# Exploring a minibinder for a UspA domain-containing protein

The target is a UspA domain-containing protein from Araucaria cunninghamii.

Target sequence: MAGSSVGAAKTIMVAVDESEESMNALQWALDNLLTQNNDQHIIVMHAEVPASSKVGLGGQAVASSGHRVLEIAERSENLITQRVLARAREISDKRNVTVDFKVTVGEARYAICEAANKMGVDVLVVGSHGHGALKRAVVGSVSEHCTRRCKCRVMVIKKPYH

Starting binder sequence: MKVIVRHRGQELVFYMTFIYEDGRSYHYEVKDENGETLGRFVYRPKDGPPVPPNPPPRVVDELAAKLLAEVFNVDLSDVRVEPDQ

Computed backbone of the complex, before any changes:
């Protein structure tokens, strides 16, 4: 019980997607929030868009070959998830930080917030922008929703990369 | 306000500006030691009544210190606030 295990461990969740902003937030969290005692549980969470929610992208084609369009959408999301997790792993490995990688399926702003609340996360870290729904709406729907609805402390990291 | 956090034997400097409260949470804009925008940090008290409007400056400063102590997982005595003049 000596050392790192005295008292309650802090749980920090970092939401990531393909965006540079989310990976910058991860880097910042790992560089700045960890203590020397390894008394924190770090969760890197990615919300994978359900393949069915992408069915409308092709519009008319869905009606005539629905399962093939769904297969393509599923493969695309799996590749995105693999790429996101691989990049996040590279970031954590460079820092010798053990991270718990988790994937949830759903609309990111709701899925991330619900996961943070359900898991009793103490701190949620998000980027200012993420995988947006609309190009011109780069307003960070995850950050806006989580700052209003999450029951934990929320840190929105806006620091640019350059 | 300037907020200084002792963390892992170092002093980290943040400049925090209270933006608003929304009945549940306190929202701060945060800049790094060079004055460049770092992000937005949100403090939500876990229990208690809704946040009253127009919190006095002392409350704003105290909650900023508590927020950083909790986020950095340090004792409150390791966080120092230098209020605006």
């Amino acid at each position: 019980m000596a050392g790192s295990s005295v008292g309650a461990a802090k749980t920090i969740m970092v939401a990531v997607d393909e965006s540079e902003e989310s990976m910058n937030a991860l880097q910042w969290a790992l560089d700045n929030l960890l203590t020397q005692n390894n008394d924190q549980h770090i969760i890197v969470m990615h919300a994978e868009v359900p393949a069915s929610s992408k069915v409308g992208l092709g519009g008319q084609a869905v009606a005539s070959s629905g399962h093939r369009v769904l297969e393509i959408a599923e493969r695309s999301e799996n590749l995105i998830t693999q790429r996101v997790l691989a990049r996040a792993r590279e970031i954590s490995d460079k820092r010798n930080v053990t991270v718990d990688f988790k994937v949830t399926v759903g609309e990111a702003r709701y899925a991330i917030c619900e996961a943070a609340n359900k898991m009793g996360v103490d701190v949620l870290v998000v980027g200012s922008h993420g995988h947006g729904a609309l190009k011109r709406a780069v307003v960070g729907s995850v950050s806006e929703h989580c700052t209003r609805r999450c029951k934990c402390r929320v840190m929105v990291i806006k620091k640019p990369y350059h | 306000m300037k907020v200084i956090v002792r963390h892992r034997g170092q002093e980290l400097v943040f400049y925090m500006t209270f933006i608003y409260e929304d009945g549940r949470s306190y929202h701060y804009e945060v800049k790094d030691e060079n004055g460049e925008t770092l992000g937005r940090f949100v403090y939500r008290p876990k229990d208690g009544p809704p946040v009253p409007p127009n919190p006095p400056p002392r409350v704003v400063d105290e909650l900023a210190a508590k927020l950083l102590a909790e986020v950095f997982n340090v004792d409150l005595s390791d966080v120092r606030v230098e209020p605006d003049q």

All structures here are computed, so every effect on binding is a prediction rather than a measurement.

## 1. T37D

Q: What happens when Thr37, in a binder loop, becomes aspartate?

A: T37D is predicted to boost binding. Threonine rests against the target's Lys158, and aspartate keeps that contact while adding a salt bridge. Pairing a negative side chain with the positive lysine plausibly helps in this setting. The mutant becomes the parent, the design against which further changes are judged.

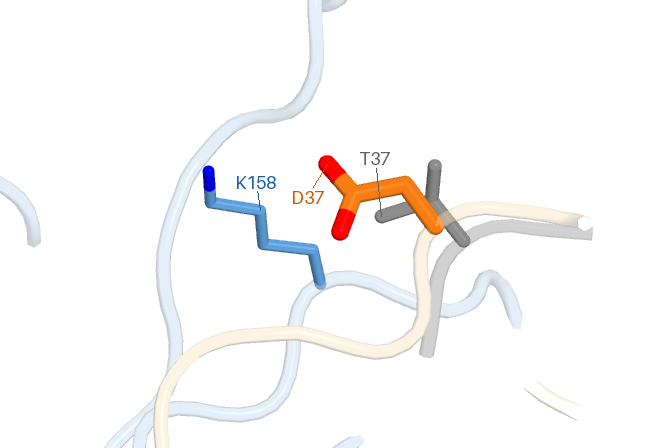
T37D beside the target's Lys158, with the old side chain in gray, the new one in orange and target residues in blue. In every panel, a dashed line is a polar contact in that particular model; the discussion ignores those that don't recur across predictions.

## 2. D37L

Q: How does leucine fare at the same loop position?

A: D37L is predicted to diminish binding sharply. Leucine still touches the target's Lys158 but cannot form the salt bridge, and a new hydrogen bond from binder Arg44 to the backbone of target Arg148 does not compensate. A wholly nonpolar side chain may be a poor neighbor for this lysine. The parent keeps Asp37.

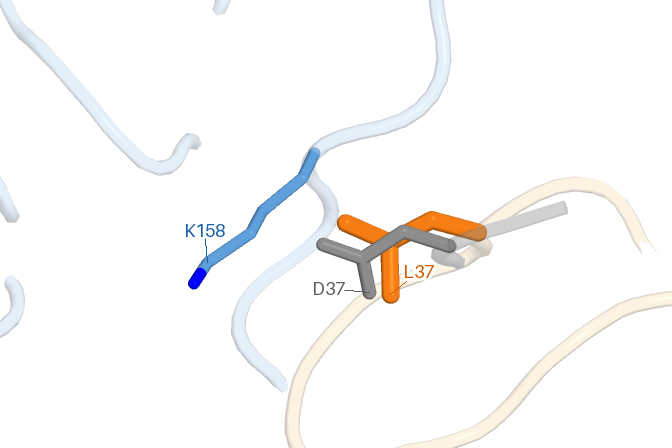
D37L with the target's Lys158.

## 3. R40H

Q: What does histidine do in place of Arg40, on the binder's fourth strand?

A: The mutant is predicted to boost binding. Both residues make a backbone hydrogen bond with the target's Val156, and histidine also lies against that valine. Elsewhere, binder Glu70 gains a hydrogen bond with target Lys10, while binder Leu38 loses its hold on target Lys159. With contacts shifting both ways, the gain cannot safely be assigned to the histidine side chain itself. R40H is carried forward.

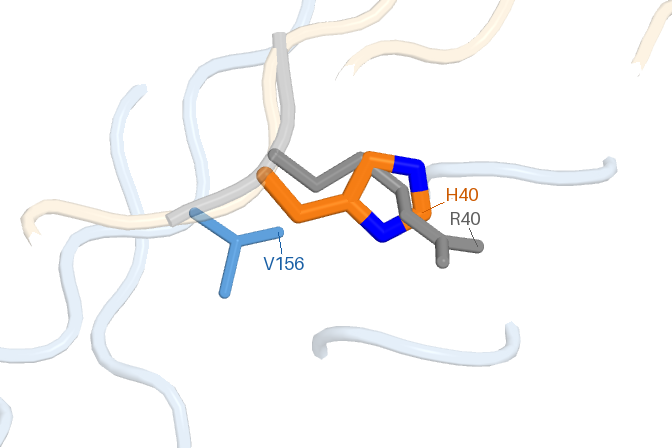
R40H with the target's Val156.

## 4. N73E

Q: What if Asn73, in the loop after the binder's helix, becomes glutamate?

A: N73E is predicted to diminish binding greatly. Asparagine touches the target's Lys10 and hydrogen-bonds to its Asp39, whereas the mutant has no reliably modeled binding position. Glutamate cannot donate a hydrogen bond as asparagine does, and repulsion from the target's Asp39 is a possible cause. Asn73 stays.

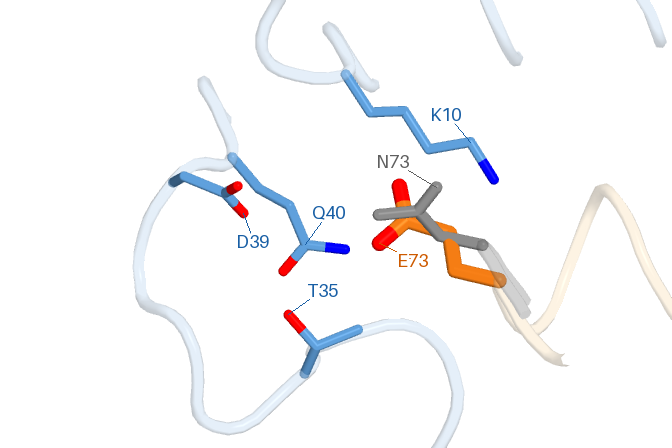
N73E with the target's Lys10, Thr35, Asp39 and Gln40.

## 5. E70K

Q: What follows from reversing the charge of Glu70, in the binder's helix?

A: This change is predicted to diminish binding severely. Glutamate forms a salt bridge with the target's Arg153 and a backbone hydrogen bond with its Lys10. The mutant cannot be placed on the target with confidence, probably because lysine turns the attraction to Arg153 into repulsion. The parent is unchanged.

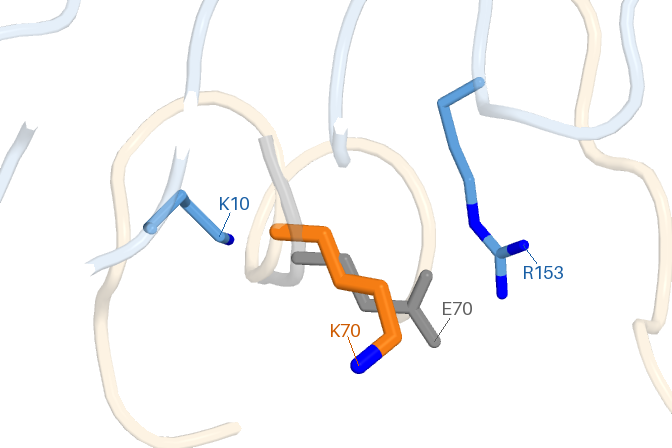
E70K laid onto the parent's pose, with the target's Lys10 and Arg153.

## 6. L67F

Q: How does phenylalanine compare with Leu67, in the same binder helix?

A: L67F is predicted to boost binding. Both side chains lean on the target's Arg153, but a flat aromatic ring may suit arginine's broad, charged end better.

The surroundings also adjust. Binder Glu70 settles against the target's Gly7 and Arg153 and trades its backbone hydrogen bond with Lys10 for one with Ala9, while binder Arg44 and Val71 lose contacts with Arg153. These shifts may contribute too. The new parent carries T37D, R40H and L67F.

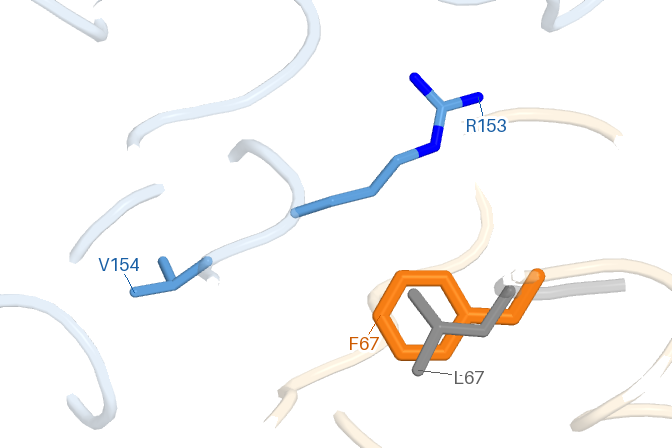
L67F with the target's Arg153 and Val154.

## 7. G39F

Q: What comes of replacing Gly39, on the binder's fourth strand, with phenylalanine?

A: G39F is predicted to diminish binding substantially. Glycine only grazes the target's Val156 and Lys158, while phenylalanine reaches its Trp28, Met155 and Ile157. However, binder Leu38 loses contact with Trp28, binder Phe41 loses Ile157, and binder Arg8 loses its hydrogen bond to the target's Leu34 backbone. The ring seems to crowd out neighbors that already cover this hydrophobic patch. Gly39 is retained.

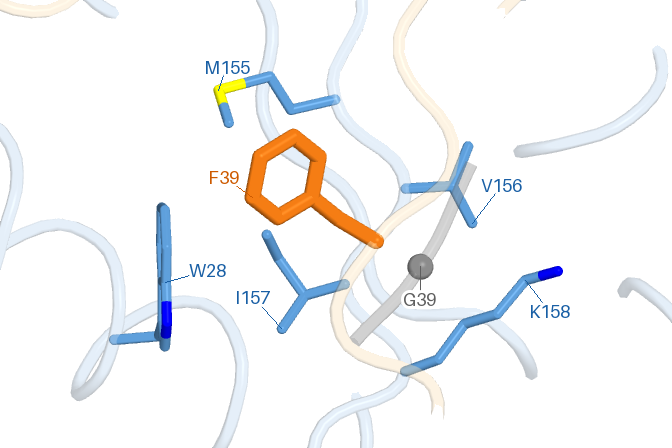
G39F with the target's Trp28, Met155, Val156, Ile157 and Lys158.

## 8. F72L

Q: What is the effect of leucine in place of Phe72, at the end of the binder's helix?

A: Predicted binding stays about level with F72L. Phenylalanine touches the target's Asn32 and Leu33, and leucine keeps only Leu33. Gains elsewhere, including binder Phe41 meeting target Trp28, may offset the loss, or a smaller hydrophobic group may simply be enough. The parent keeps Phe72.

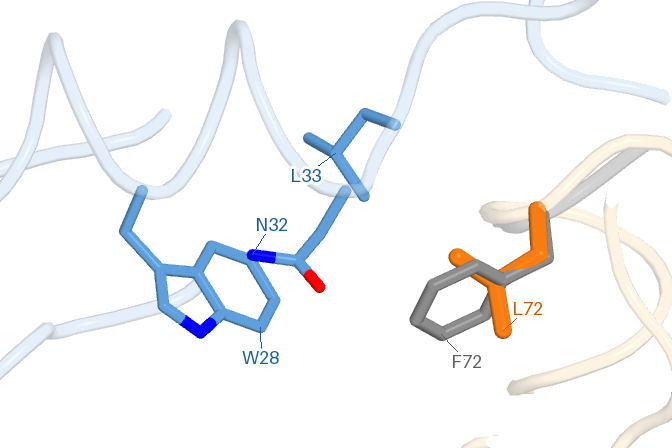
F72L with the target's Trp28, Asn32 and Leu33.

## 9. E70K

Q: How does lysine at binder position 70 fare now that the parent has Phe67?

A: Once again, E70K is predicted to diminish binding sharply. Glutamate here touches the target's Gly7, makes a backbone hydrogen bond with its Ala9 and holds the salt bridge to its Arg153. Lysine again leaves the placement of the binder uncertain. The same result in two parents strengthens the inference that positive charge is unwelcome beside Arg153. Glu70 remains.

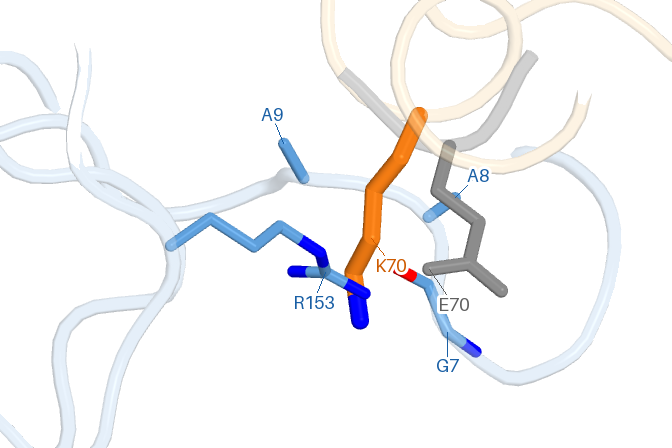
E70K laid onto the parent's pose, with the target's Gly7, Ala8, Ala9 and Arg153.

## 10. R44Q

Q: What if Arg44, in the loop after the binder's fourth strand, becomes glutamine?

A: R44Q is predicted to leave binding much the same. Arginine hydrogen-bonds to the backbone of the target's Cys150 and lies along its Lys151. Glutamine keeps only the Lys151 contact, suggesting that the hydrogen bond and the positive charge bring little net benefit. The change is not adopted.

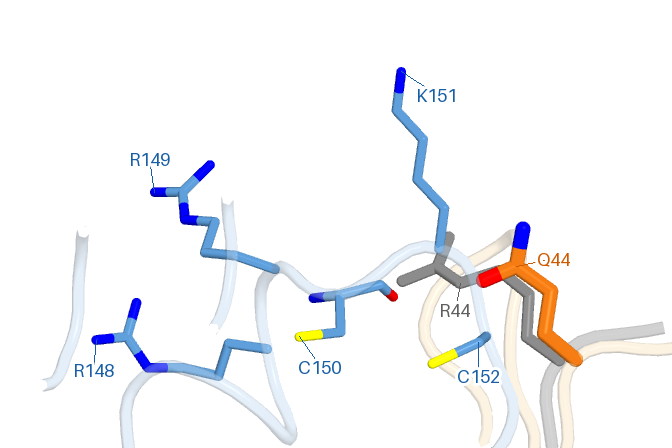
R44Q with the target's Arg148, Arg149, Cys150, Lys151 and Cys152.

## 11. V42W

Q: How does tryptophan perform in place of Val42, on the binder's fourth strand?

A: The mutant is predicted to diminish binding by a wide margin. Valine nestles against the target's Thr147 and Val154 and makes a backbone hydrogen bond with the latter. Tryptophan keeps all this and reaches target Val156, while binder Arg8 loses its hydrogen bond to target Leu34. These contacts hardly explain so large a drop, though the site may favor a compact residue, and valine is well suited to strands. Val42 stays.

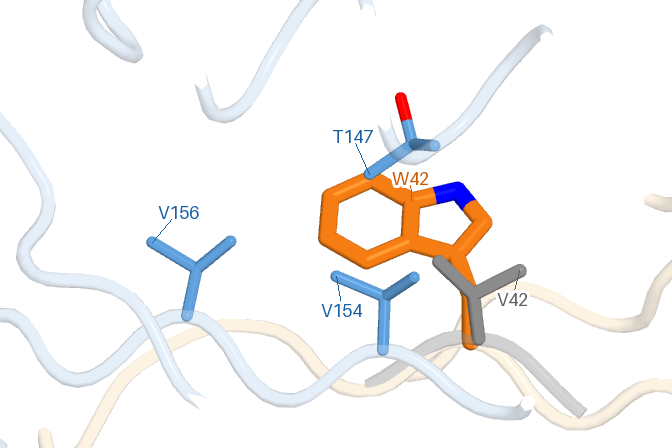
V42W with the target's Thr147, Val154 and Val156.

## 12. R8K

Q: What happens when Arg8, in the loop after the binder's first strand, becomes lysine?

A: Little difference in binding is predicted for R8K. Like arginine, lysine hydrogen-bonds to the backbone of the target's Leu34 and touches its Gln36. It also rests against target Leu34 and Thr35, without evident benefit. The two long, positive side chains appear interchangeable, and the parent keeps Arg8.

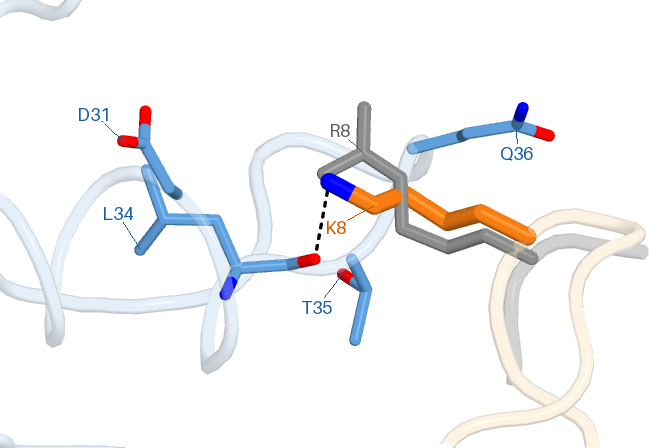
R8K with the target's Asp31, Leu34, Thr35 and Gln36.

## 13. R8L

Q: And if binder Arg8 becomes leucine?

A: R8L is likewise predicted to leave binding about the same. Leucine maintains contact with the target's Gln36 but gives up the hydrogen bond to its Leu34. Together with the lysine mutant, this suggests that neither that bond nor the charge is essential. Arg8 is kept.

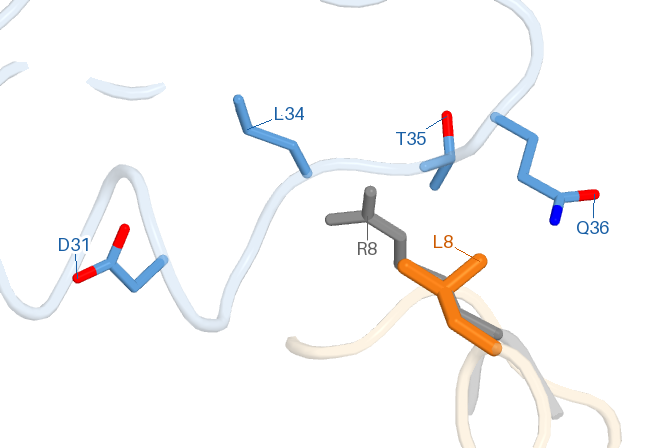
R8L with the target's Asp31, Leu34, Thr35 and Gln36.

## 14. H40R

Q: What does returning binder position 40 to arginine do in the current parent?

A: H40R is predicted to have little effect on binding. The backbone hydrogen bond with the target's Val156 persists, and binder Phe41 gains contact with target Trp28. Histidine's earlier advantage thus seems to depend on context, and its side chain no longer lies against Val156 in this parent. The constant feature is the backbone pairing, which either residue can supply. His40 stays.

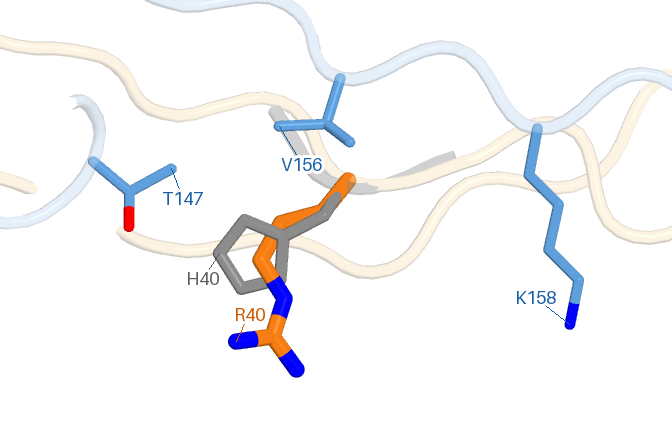
H40R with the target's Thr147, Val156 and Lys158.

## 15. V42K

Q: How does lysine fare in place of binder Val42?

A: A steep penalty is expected: V42K is predicted to diminish binding greatly. Valine fits against the target's Thr147 and Val154, but the mutant yields no dependable arrangement of the complex. Lysine would bring a long, charged chain into this uncharged spot, near the target's Arg148 and Arg149. With the tryptophan result, this points to a preference for something small and nonpolar. The parent keeps Val42.

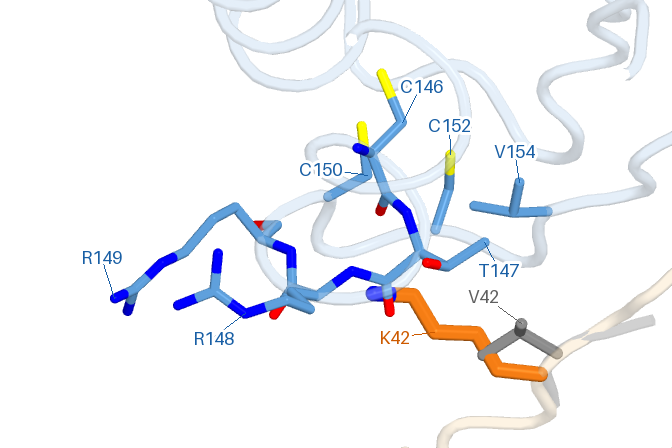
V42K laid onto the parent's pose, with the target's Cys146 through Cys150, Cys152 and Val154.

## 16. D37Y

Q: What does tyrosine do in place of Asp37, in the binder loop?

A: D37Y is predicted neither to boost nor to diminish binding appreciably. In this parent, aspartate only brushes the target's Lys158 and Lys159, so there is no steady salt bridge to lose. Tyrosine lies against Lys158. Its polar hydroxyl may explain why it is tolerated where leucine is not, but those mutants come from different parents. Asp37 is retained.

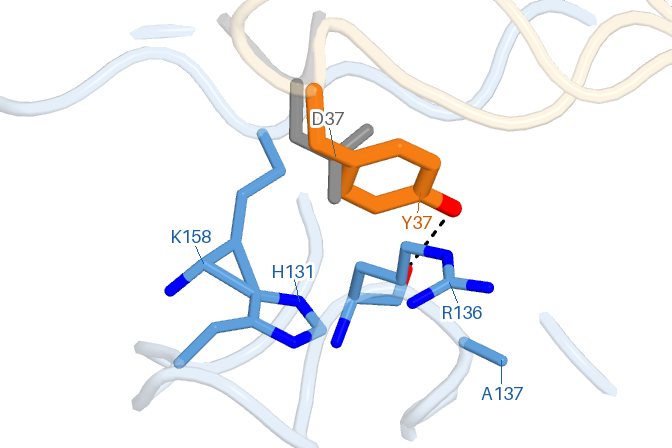
D37Y with the target's His131, Arg136, Ala137 and Lys158.

## 17. Y43Q

Q: What if Tyr43, on the binder's fourth strand, becomes glutamine?

A: Binding is predicted to hold roughly steady with Y43Q. Tyrosine rests on the target's Arg153, whereas glutamine finds no lasting partner, and binder Arg44 gains contact with target Cys152. The ring may be dispensable because binder Phe67 and Glu70 also engage Arg153. The parent is unchanged.

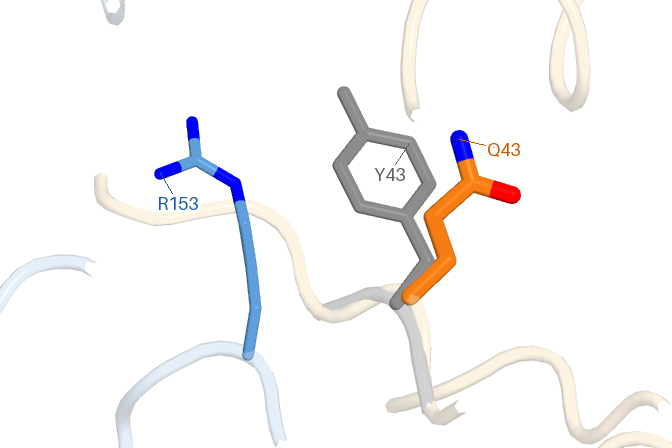
Y43Q with the target's Arg153.

## 18. N73Y

Q: How does tyrosine compare with Asn73, just past the binder's helix?

A: N73Y leaves predicted binding essentially unchanged. Asparagine now touches only the target's Thr35, while tyrosine also reaches its Ser4, Ala8, Lys10 and Asp39. Wider contact brings no clear gain, perhaps because much of it involves the target's presumably flexible N-terminal stretch. Tolerance of tyrosine suggests that charge, more than size, is glutamate's problem here. Asn73 stays.

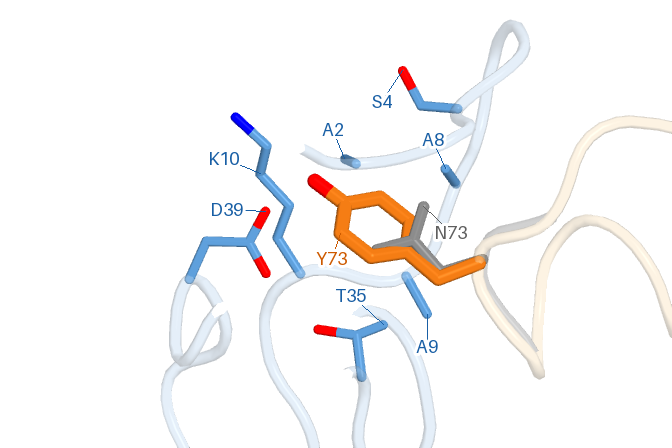
N73Y with the target's Ala2, Ser4, Ala8, Ala9, Lys10, Thr35 and Asp39.

## The best design and what the target favors

The best design carries T37D, R40H and L67F. It is predicted to boost binding greatly over the starting binder, and its interface is modeled with confidence.

Final binder sequence: MKVIVRHRGQELVFYMTFIYEDGRSYHYEVKDENGEDLGHFVYRPKDGPPVPPNPPPRVVDELAAKFLAEVFNVDLSDVRVEPDQ

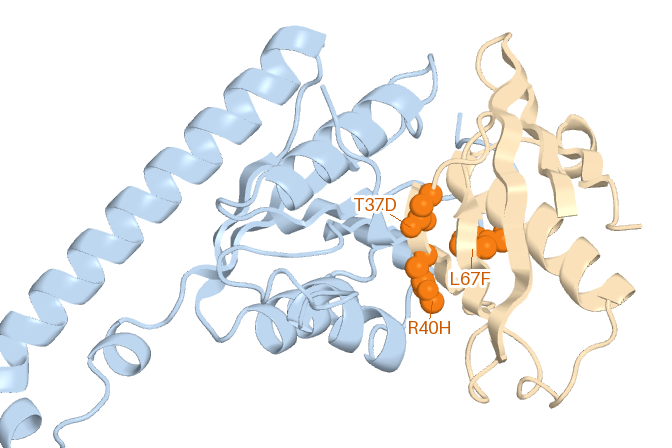
The final complex, with the target in pale blue, the binder in pale orange and the side chains that differ from the start as orange spheres.

The predictions favor a binder strand that pairs with the target's backbone, through binder Leu38, His40 and Val42 along the target's Val154 to Lys159. Position 42 suits compact, nonpolar valine, and position 39 suits glycine, apparently leaving room for binder Leu38 and Phe41 to cover the target's Trp28, Met155 and Ile157. Binder Val71 and Phe72 extend this hydrophobic contact to the target's Met155 and Leu33.

Around the target's Arg153, the models favor an aromatic ring at binder position 67 and a negative charge at 70. Acidic binder residues also pair with the target's Lys158 and Lys159, through Glu29 and Asp32, though these are untested. The advantages of binder Asp37 and His40 depend on the parent, and positions 8, 43, 44 and 72 tolerate the substitutions tried.

The predictions argue against bulk at binder positions 39 and 42, lysine at 42 or 70, glutamate at 73 and leucine at 37. Reaching more of the target does not by itself boost predicted binding.